# Substitutions in a minibinder against an alpha-D-phosphohexomutase C-terminal domain-containing protein

Target sequence: MSLRTSAPQVKTTSGEINRTVNDPAAVLKSITAHYQPQTPRYDDCDGVSLEFANWRFNLRTSNTEPLLRLNVETRGDAKLLATKTDELLALIAARRAM

Starting binder sequence: VSKEFLVEALRELLERLRRKGNSRFAELAEFALRRVERAENPEAAPIYRIAVWAIANPERIEAGDEETYRELERRKREAEQ

Backbone model:
Amino acid sequence: MSLRTSAPQVKTTSGEINRTVNDPAAVLKSITAHYQPQTPRYDDCDGVSLEFANWRFNLRTSNTEPLLRLNVETRGDAKLLATKTDELLALIAARRAM
Amino acid sequence: VSKEFLVEALRELLERLRRKGNSRFAELAEFALRRVERAENPEAAPIYRIAVWAIANPERIEAGDEETYRELERRKREAEQ
């Protein structure tokens, strides 16, 4: 769930963002596939975490509610954080009815 | 995200805004759409942040509140440079 801070640089995070979708598992799988060509480091210990050179995100489903929980983190880059958070929310919004 | 994704999502948003009669936001969505269509790489273009933000926040765009409009106009002016 939580983002890890890396070295002494200032961490910037989106905080936890929740979005309701018809099929959270299908949307999670679809978004994971969207990013795979960028060859991120993959981890599925708590939902899915994808780590890129300068940013990462975690996306999780809920066992009890039809929602996705998103956390985005960058290494002190607030503009990148805002852009990637909005990018992920746009991808989720487009898949809401899946 | 791909140009095709942005174009499709912005067209859907524009259609909804036109149906509701929200003309000033429709103009902004059309501006974003035309800039995305002309960009060789939308992800590298100034329009990208406007496009993804608008797609990510459809309820705020469709509600048509003044603060949202002023912020999008500011970003449009930045993208026109």
């Amino acid at each position: 769930m939580s983002l890890r801070t890396s070295a002494p640089q200032v961490k910037t995070t989106s905080g936890e963002i929740n979005r309701t979708v018809n099929d959270p598992a299908a949307v999670l799988k679809s978004i994971t596939a969207h990013y795979q060509p960028q060859t991120p480091r993959y981890d599925d210990c708590d939902g899915v975490s994808l780590e890129f050179a300068n940013w990462r995100f975690n996306l999780r489903t809920s066992n009890t509610e039809p929602l996705l929980r998103l956390n985005v983190e960058t290494r002190g880059d607030a503009k990148l954080l805002a852009t990637k958070t909005d990018e992920l929310l746009a991808l989720i919004a487009a898949r809401r009815a899946m | 995200v791909s140009k095709e994704f942005l174009v499709e999502a912005l067209r859907e948003l524009l259609e909804r805004l036109r149906r509701k009669g929200n003309s000033r936001f429709a103009e902004l969505a059309e501006f974003a759409l035309r800039r995305v269509e002309r960009a060789e790489n939308p992800e590298a273009a100034p329009i990208y942040r406007i496009a993804v933000w608008a797609i990510a926040n459809p309820e705020r765009i469709e509600a048509g509140d003044e603060e949202t409009y002023r912020e999008l106009e500011r970003r449009k002016r930045e993208a026109e440079q």

The target was an alpha-D-phosphohexomutase C-terminal domain-containing protein. The site lay mainly along the target helix running from K79 to R95, where polar T83, D86 and E87 adjoin nonpolar L89, A90, L91, A93 and A94. The 81-residue binder faced it with V1 in the N-terminal loop, F5 on helix 1, and Y48, R49, V52, W53, I55 and A56 on helix 3.

All structures and effects on binding were computed rather than measured. Each round was built on the running best and compared with it.

## Helix 3 and the loop before it

In round 1, the A56S variant was predicted to underperform the starting design by a wide margin. Binder A56 had rested against target D86, L89 and A90, whereas the serine variant could not be placed reliably. Serine adds only a hydroxyl, so the likely cost was a polar group in a close, largely nonpolar contact. The starting design remained the running best.

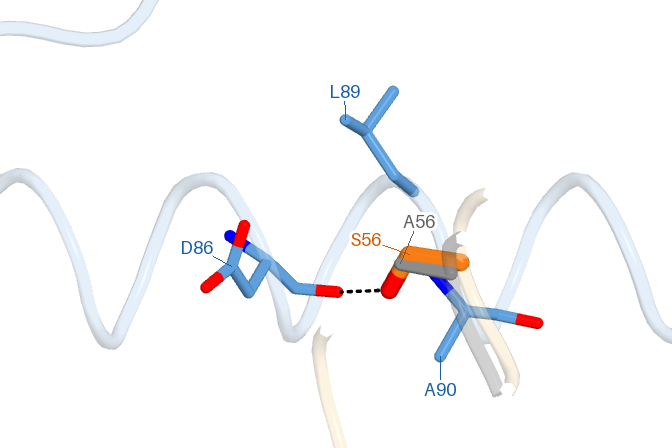
A56S beside target D86, L89 and A90, with the old side chain in gray, the new one in orange and target residues in blue. Dashes in these pictures mark polar contacts in a single prediction; some don't hold up in repeat predictions, and the text doesn't count them.

Round 2 introduced P42V, and the computed result was a gain in affinity. Neither proline nor valine made steady contact with the target from this binder loop, although binder P58 newly met target A93. Removing the rigid proline may have let helix 3 settle differently, but the contacts offered no direct explanation. P42V was carried forward.

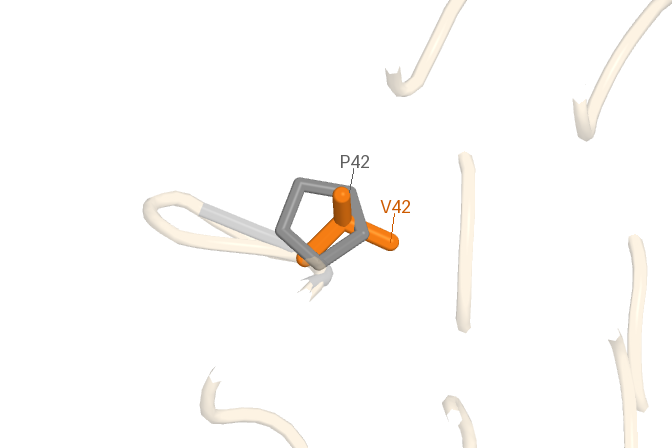
P42V, with no target residue near enough to be drawn.

With Y48Q, R49Q and W53R together in round 3, predicted binding went down sharply. In the running best, Y48 had packed against and hydrogen-bonded to target E87, R49 had lain on target T83 and formed a salt bridge with target D86, and W53 had grazed that same aspartate. The variant had no dependable binding mode and was dropped. Losing the partners of the acidic residues was a plausible cause, though no single substitution could be blamed.

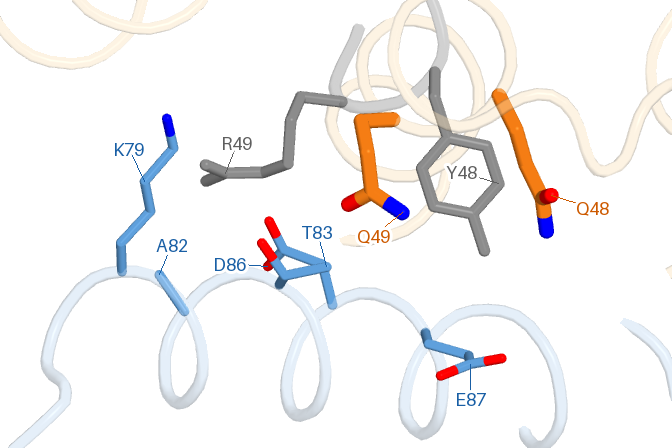
R49Q and Y48Q with target K79, A82, T83, D86 and E87.

Round 4 assessed Y48F alone; the variant was predicted to bind far less strongly than the running best. Phenylalanine keeps the ring but lacks the hydroxyl that had bonded to target E87, and the modelled complex became uncertain. This suggested that the hydrogen bond to the carboxylate was a major part of the tyrosine's contribution. Y48 was retained.

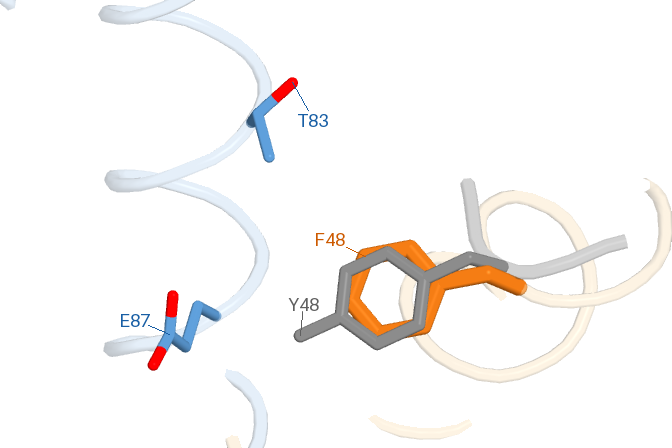
Y48F with target T83 and E87.

In round 5, the A56V variant fell far short of the running best in modelled binding. Valine still contacted target D86, L89 and A90, but the binder shifted: its F5 left target A90 and L91 and picked up A93, while its V1 reached target A90. The branched side chain was probably too bulky for this close approach. Taken with A56S, the result pointed to a need for a residue both small and nonpolar, and alanine stayed.

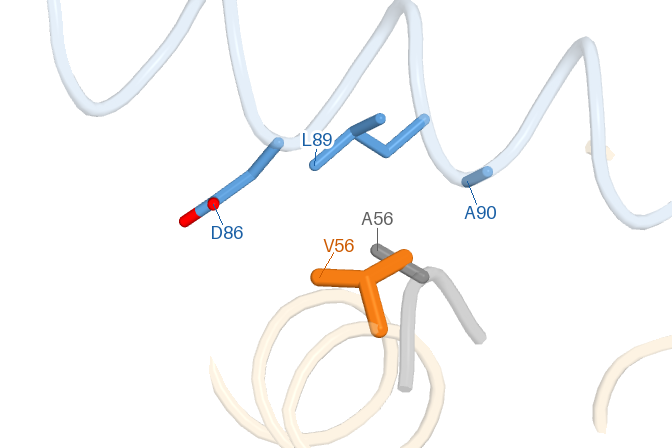
A56V with target D86, L89 and A90.

## The N-terminus and the contact face of helix 3

For V1L in round 6, the prediction was a large gain in affinity. Leucine at the binder's N-terminus lay against target E87 and L91, as valine had, and its greater reach probably gave better nonpolar packing. Binder E43 also no longer sat close to target E87, which may have relieved repulsion between their negative charges. V1L joined P42V in the running best.

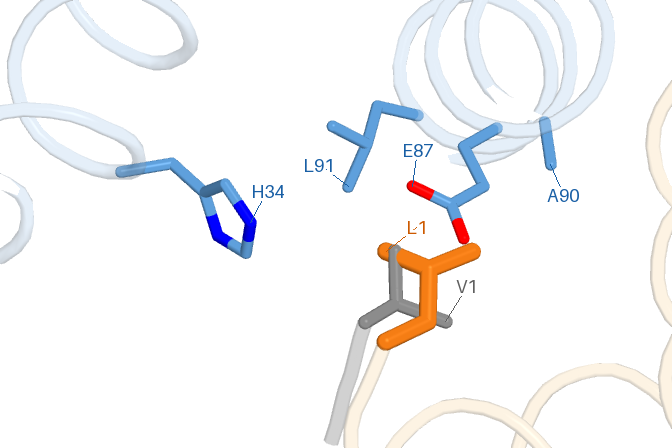
V1L with target H34, E87, A90 and L91.

When L1K was made in round 7, computed binding dropped steeply. The leucine's packing against target E87 and L91 gave way to an arrangement too uncertain to interpret. Lysine could in principle pair with the glutamate, but any such attraction apparently failed to replace a hydrophobic side chain beside target L91. Leucine was kept.

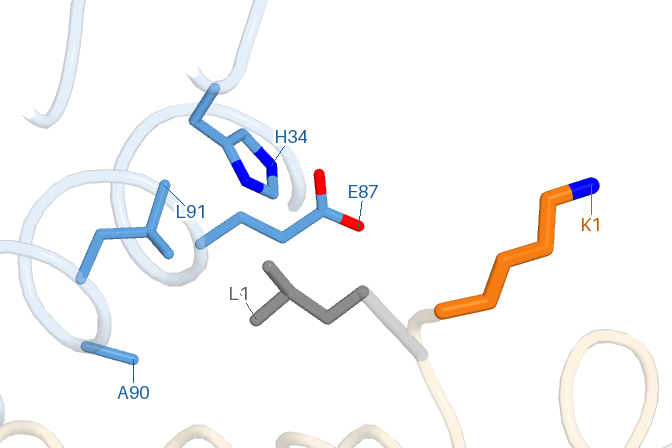
The L1K variant laid onto the earlier design's pose, with target H34, E87, A90 and L91.

Round 8 examined Y48W, and the variant was expected to bind much more weakly than the running best. Tyrosine had both packed against and hydrogen-bonded to target E87; with tryptophan, no reliable complex emerged. The indole can donate a hydrogen bond, but from a different position on a larger ring system, so it probably could not reproduce the tyrosine's geometry. The substitution was discarded.

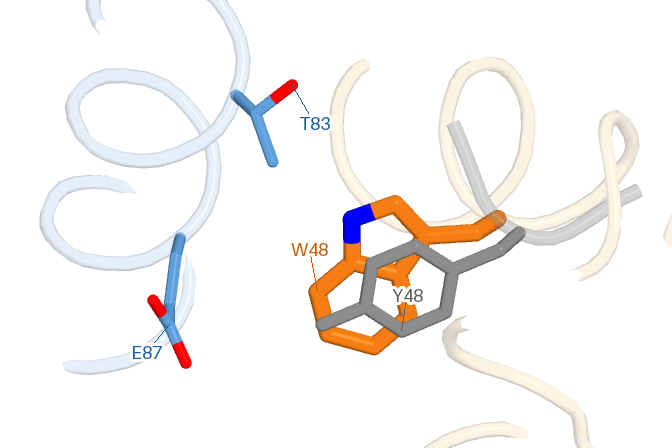
Y48W with target T83 and E87.

In round 9, the variant carrying R49K, W53S and A56S was predicted to underperform the running best severely. R49 had contacted target A82 and T83, W53 had brushed target D86, and A56 had sat against target D86, L89 and A90. The binder now moved to another surface, with K49 on target C45, S53 just reaching target D46, and S56 against target N58 with a backbone hydrogen bond to target N71. A56S had been damaging alone and may have sufficed here, but the other substitutions were not tested separately. None was kept.

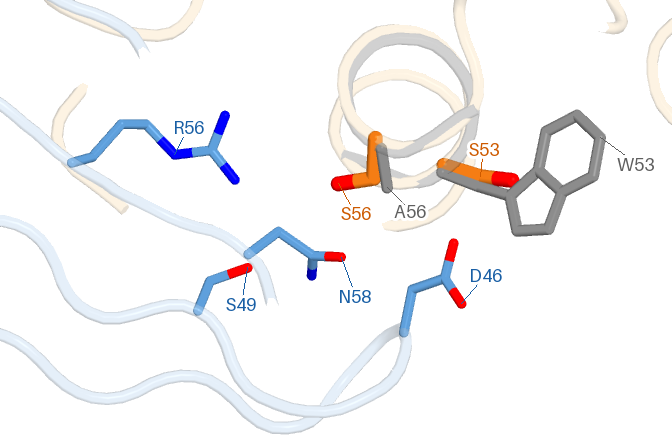
A56S and W53S, with the old binder laid onto the new pose, beside target D46, S49, R56 and N58.

For F5L in round 10, the calculation indicated a large loss in affinity. From binder helix 1, F5 had covered target A90, L91 and A94, and the leucine variant found no well-defined position. Alanines leave a shallow nonpolar surface, which a broad aromatic ring probably covers better than a smaller aliphatic group. F5 remained in place.

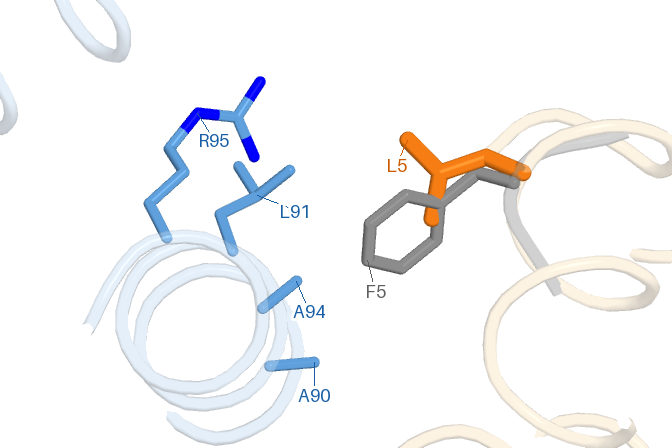
The F5L variant laid onto the earlier design's pose, with target A90, L91, A94 and R95.

## The interface rim and the scaffold behind it

With E4A, N22L and P58S in round 11, predicted binding went up. Binder positions 4, on helix 1, and 22, in a loop, had no steady target contact before or after. On helix 3, P58 had packed against target A93 and R96, which serine only skimmed, and binder R49 also lost its packing against target T83. These lighter contacts did not explain the gain, and no one substitution could be credited. All three entered the running best.

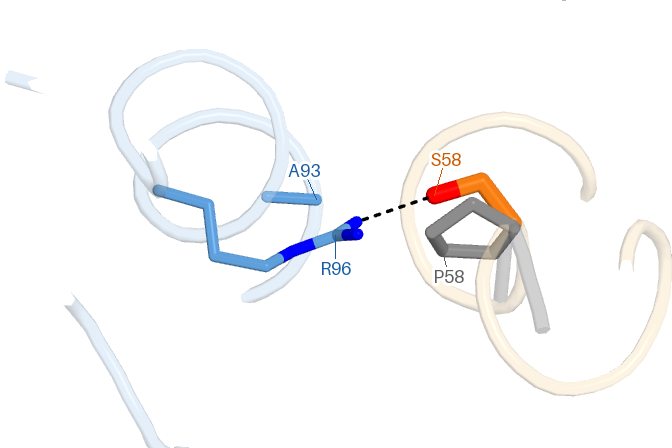
P58S with target A93 and R96.

Round 12 assessed R49H; the variant was modelled to bind about as strongly as the running best. Arginine had hydrogen-bonded to target T83, whereas histidine packed against it. Either that bond contributed little or the new packing made up for it. The running best kept R49.

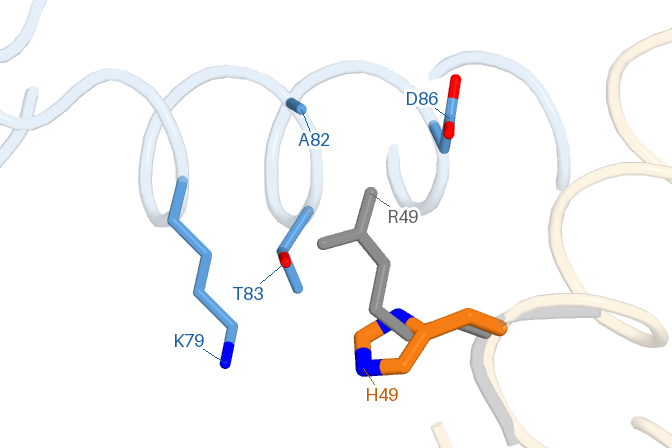
R49H with target K79, A82, T83 and D86.

In round 13, the E59P variant roughly paralleled the running best in predicted binding. Binder E59, on helix 3, had made only glancing contact with target R96, and proline packed against that loop residue. The opposite charges of glutamate and arginine thus seemed to offer no net advantage over simple packing at this edge. The substitution was not adopted.

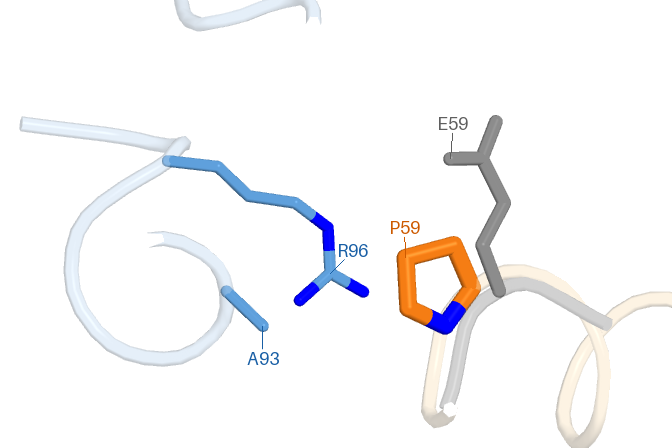
E59P with target A93 and R96.

Round 14 combined E27R, I47V and I50L, and the computed result was no real difference in affinity. Binder position 27 lay on helix 2 and positions 47 and 50 on helix 3, and none engaged the target steadily in either design. A charge reversal and two conservative exchanges were apparently tolerated together away from the contact face. The running best was unchanged.

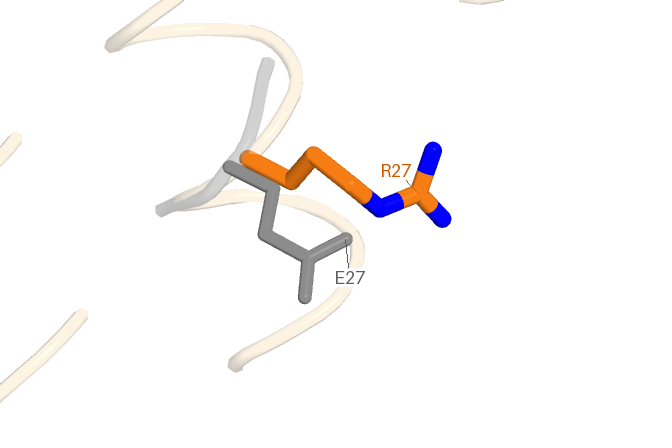
E27R, with no target residue near enough to be drawn.

## Contacts around target E87, A90 and L91

With I55V in round 15, predicted binding stayed about level. Both side chains rested against target A90 from binder helix 3. Valine is one carbon smaller but still branched and nonpolar, which seemed enough to maintain this contact. I55 was retained.

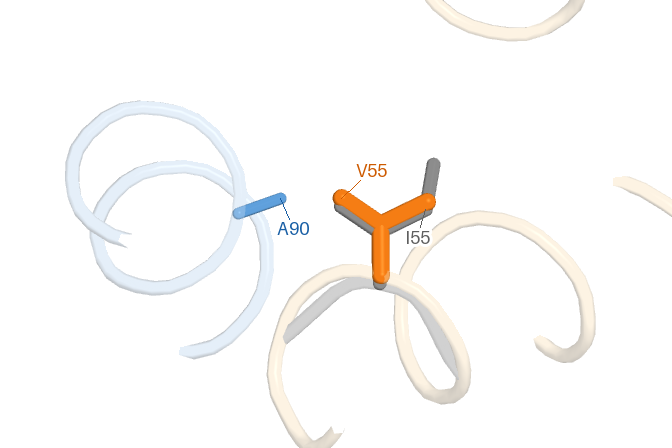
I55V with target A90.

Round 16 evaluated L1Q; the variant was predicted to bind less strongly than the running best. Glutamine gave up the leucine's packing against target E87 and L91 and only grazed target H34. Binder Y48 and R49 gained packing against target T83, but binder A56 lost contact with target D86, and binder E43 again approached the like-charged target E87. As with lysine, a polar side chain appeared poorly suited to position 1, although the penalty was smaller here. L1 stayed.

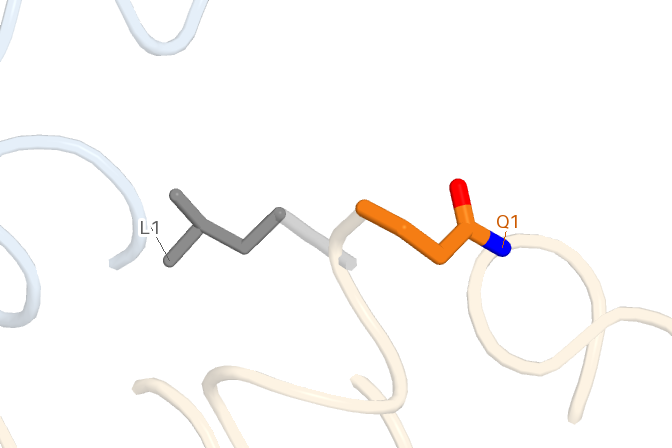
L1Q, with the old binder laid onto the new pose and no target residue near enough to be drawn.

In round 17, the variant with L1Q, Y48F and E59L greatly underperformed the running best in computed binding. L1 had packed against target E87 and L91, Y48 had hydrogen-bonded to target E87, and E59 had lightly touched target R96; the variant could not be positioned with confidence. L1Q and Y48F had each been unfavorable alone, so their pairing probably accounted for the loss, while the effect of E59L was unresolved. None was carried forward.

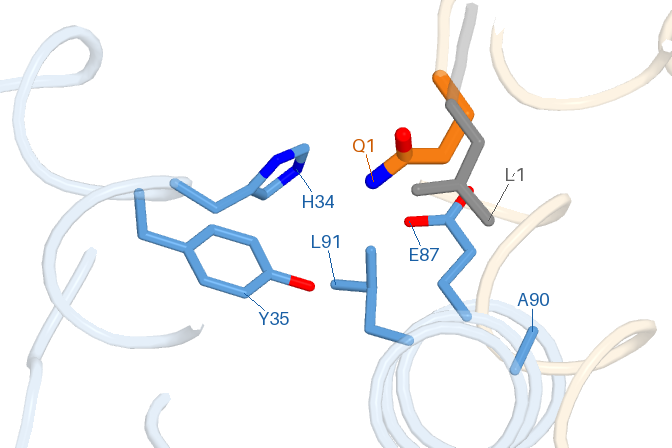
L1Q in the variant laid onto the earlier design's pose, with target H34, Y35, E87, A90 and L91.

## The whole interface

The best design overall came from round 11 and carried V1L, E4A, N22L, P42V and P58S. It was predicted to bind far better than the starting design, and its interface was modelled with confidence.

Final binder sequence: LSKAFLVEALRELLERLRRKGLSRFAELAEFALRRVERAENVEAAPIYRIAVWAIANSERIEAGDEETYRELERRKREAEQ

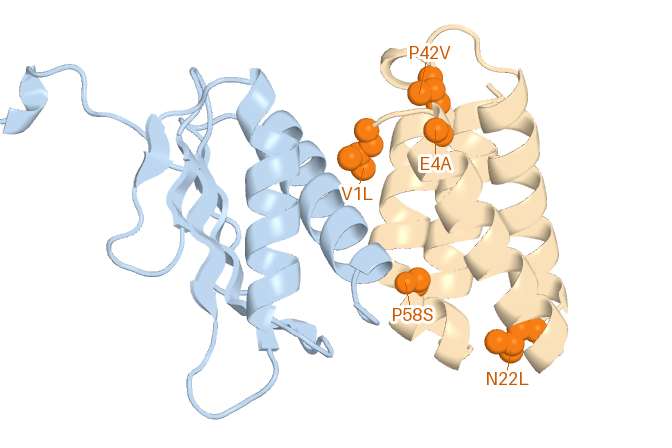
The final complex, with the target in pale blue, the binder in pale orange and side chains that differ from the start as orange spheres.

The predictions favored a binder that covered the nonpolar part of the target helix and offered a well-placed hydrogen bond to the acidic part beside it. This meant leucine at binder position 1 against target E87 and L91, phenylalanine at 5 over target A90, L91 and A94, tyrosine at 48 bonded to target E87, and alanine at 56 fitted against target D86, L89 and A90. Binder V52 also packed against target D86 and E87 but was never varied.

There was more freedom at binder position 49 (arginine or histidine), 55 (isoleucine or valine) and 59 (glutamate or proline), and P42V showed that a residue outside the contact face could still raise predicted affinity. The predictions argued against a polar or charged residue at binder position 1, replacing the ring at 5 with leucine, exchanging the tyrosine at 48 even for another aromatic residue, and adding either polarity or bulk at 56.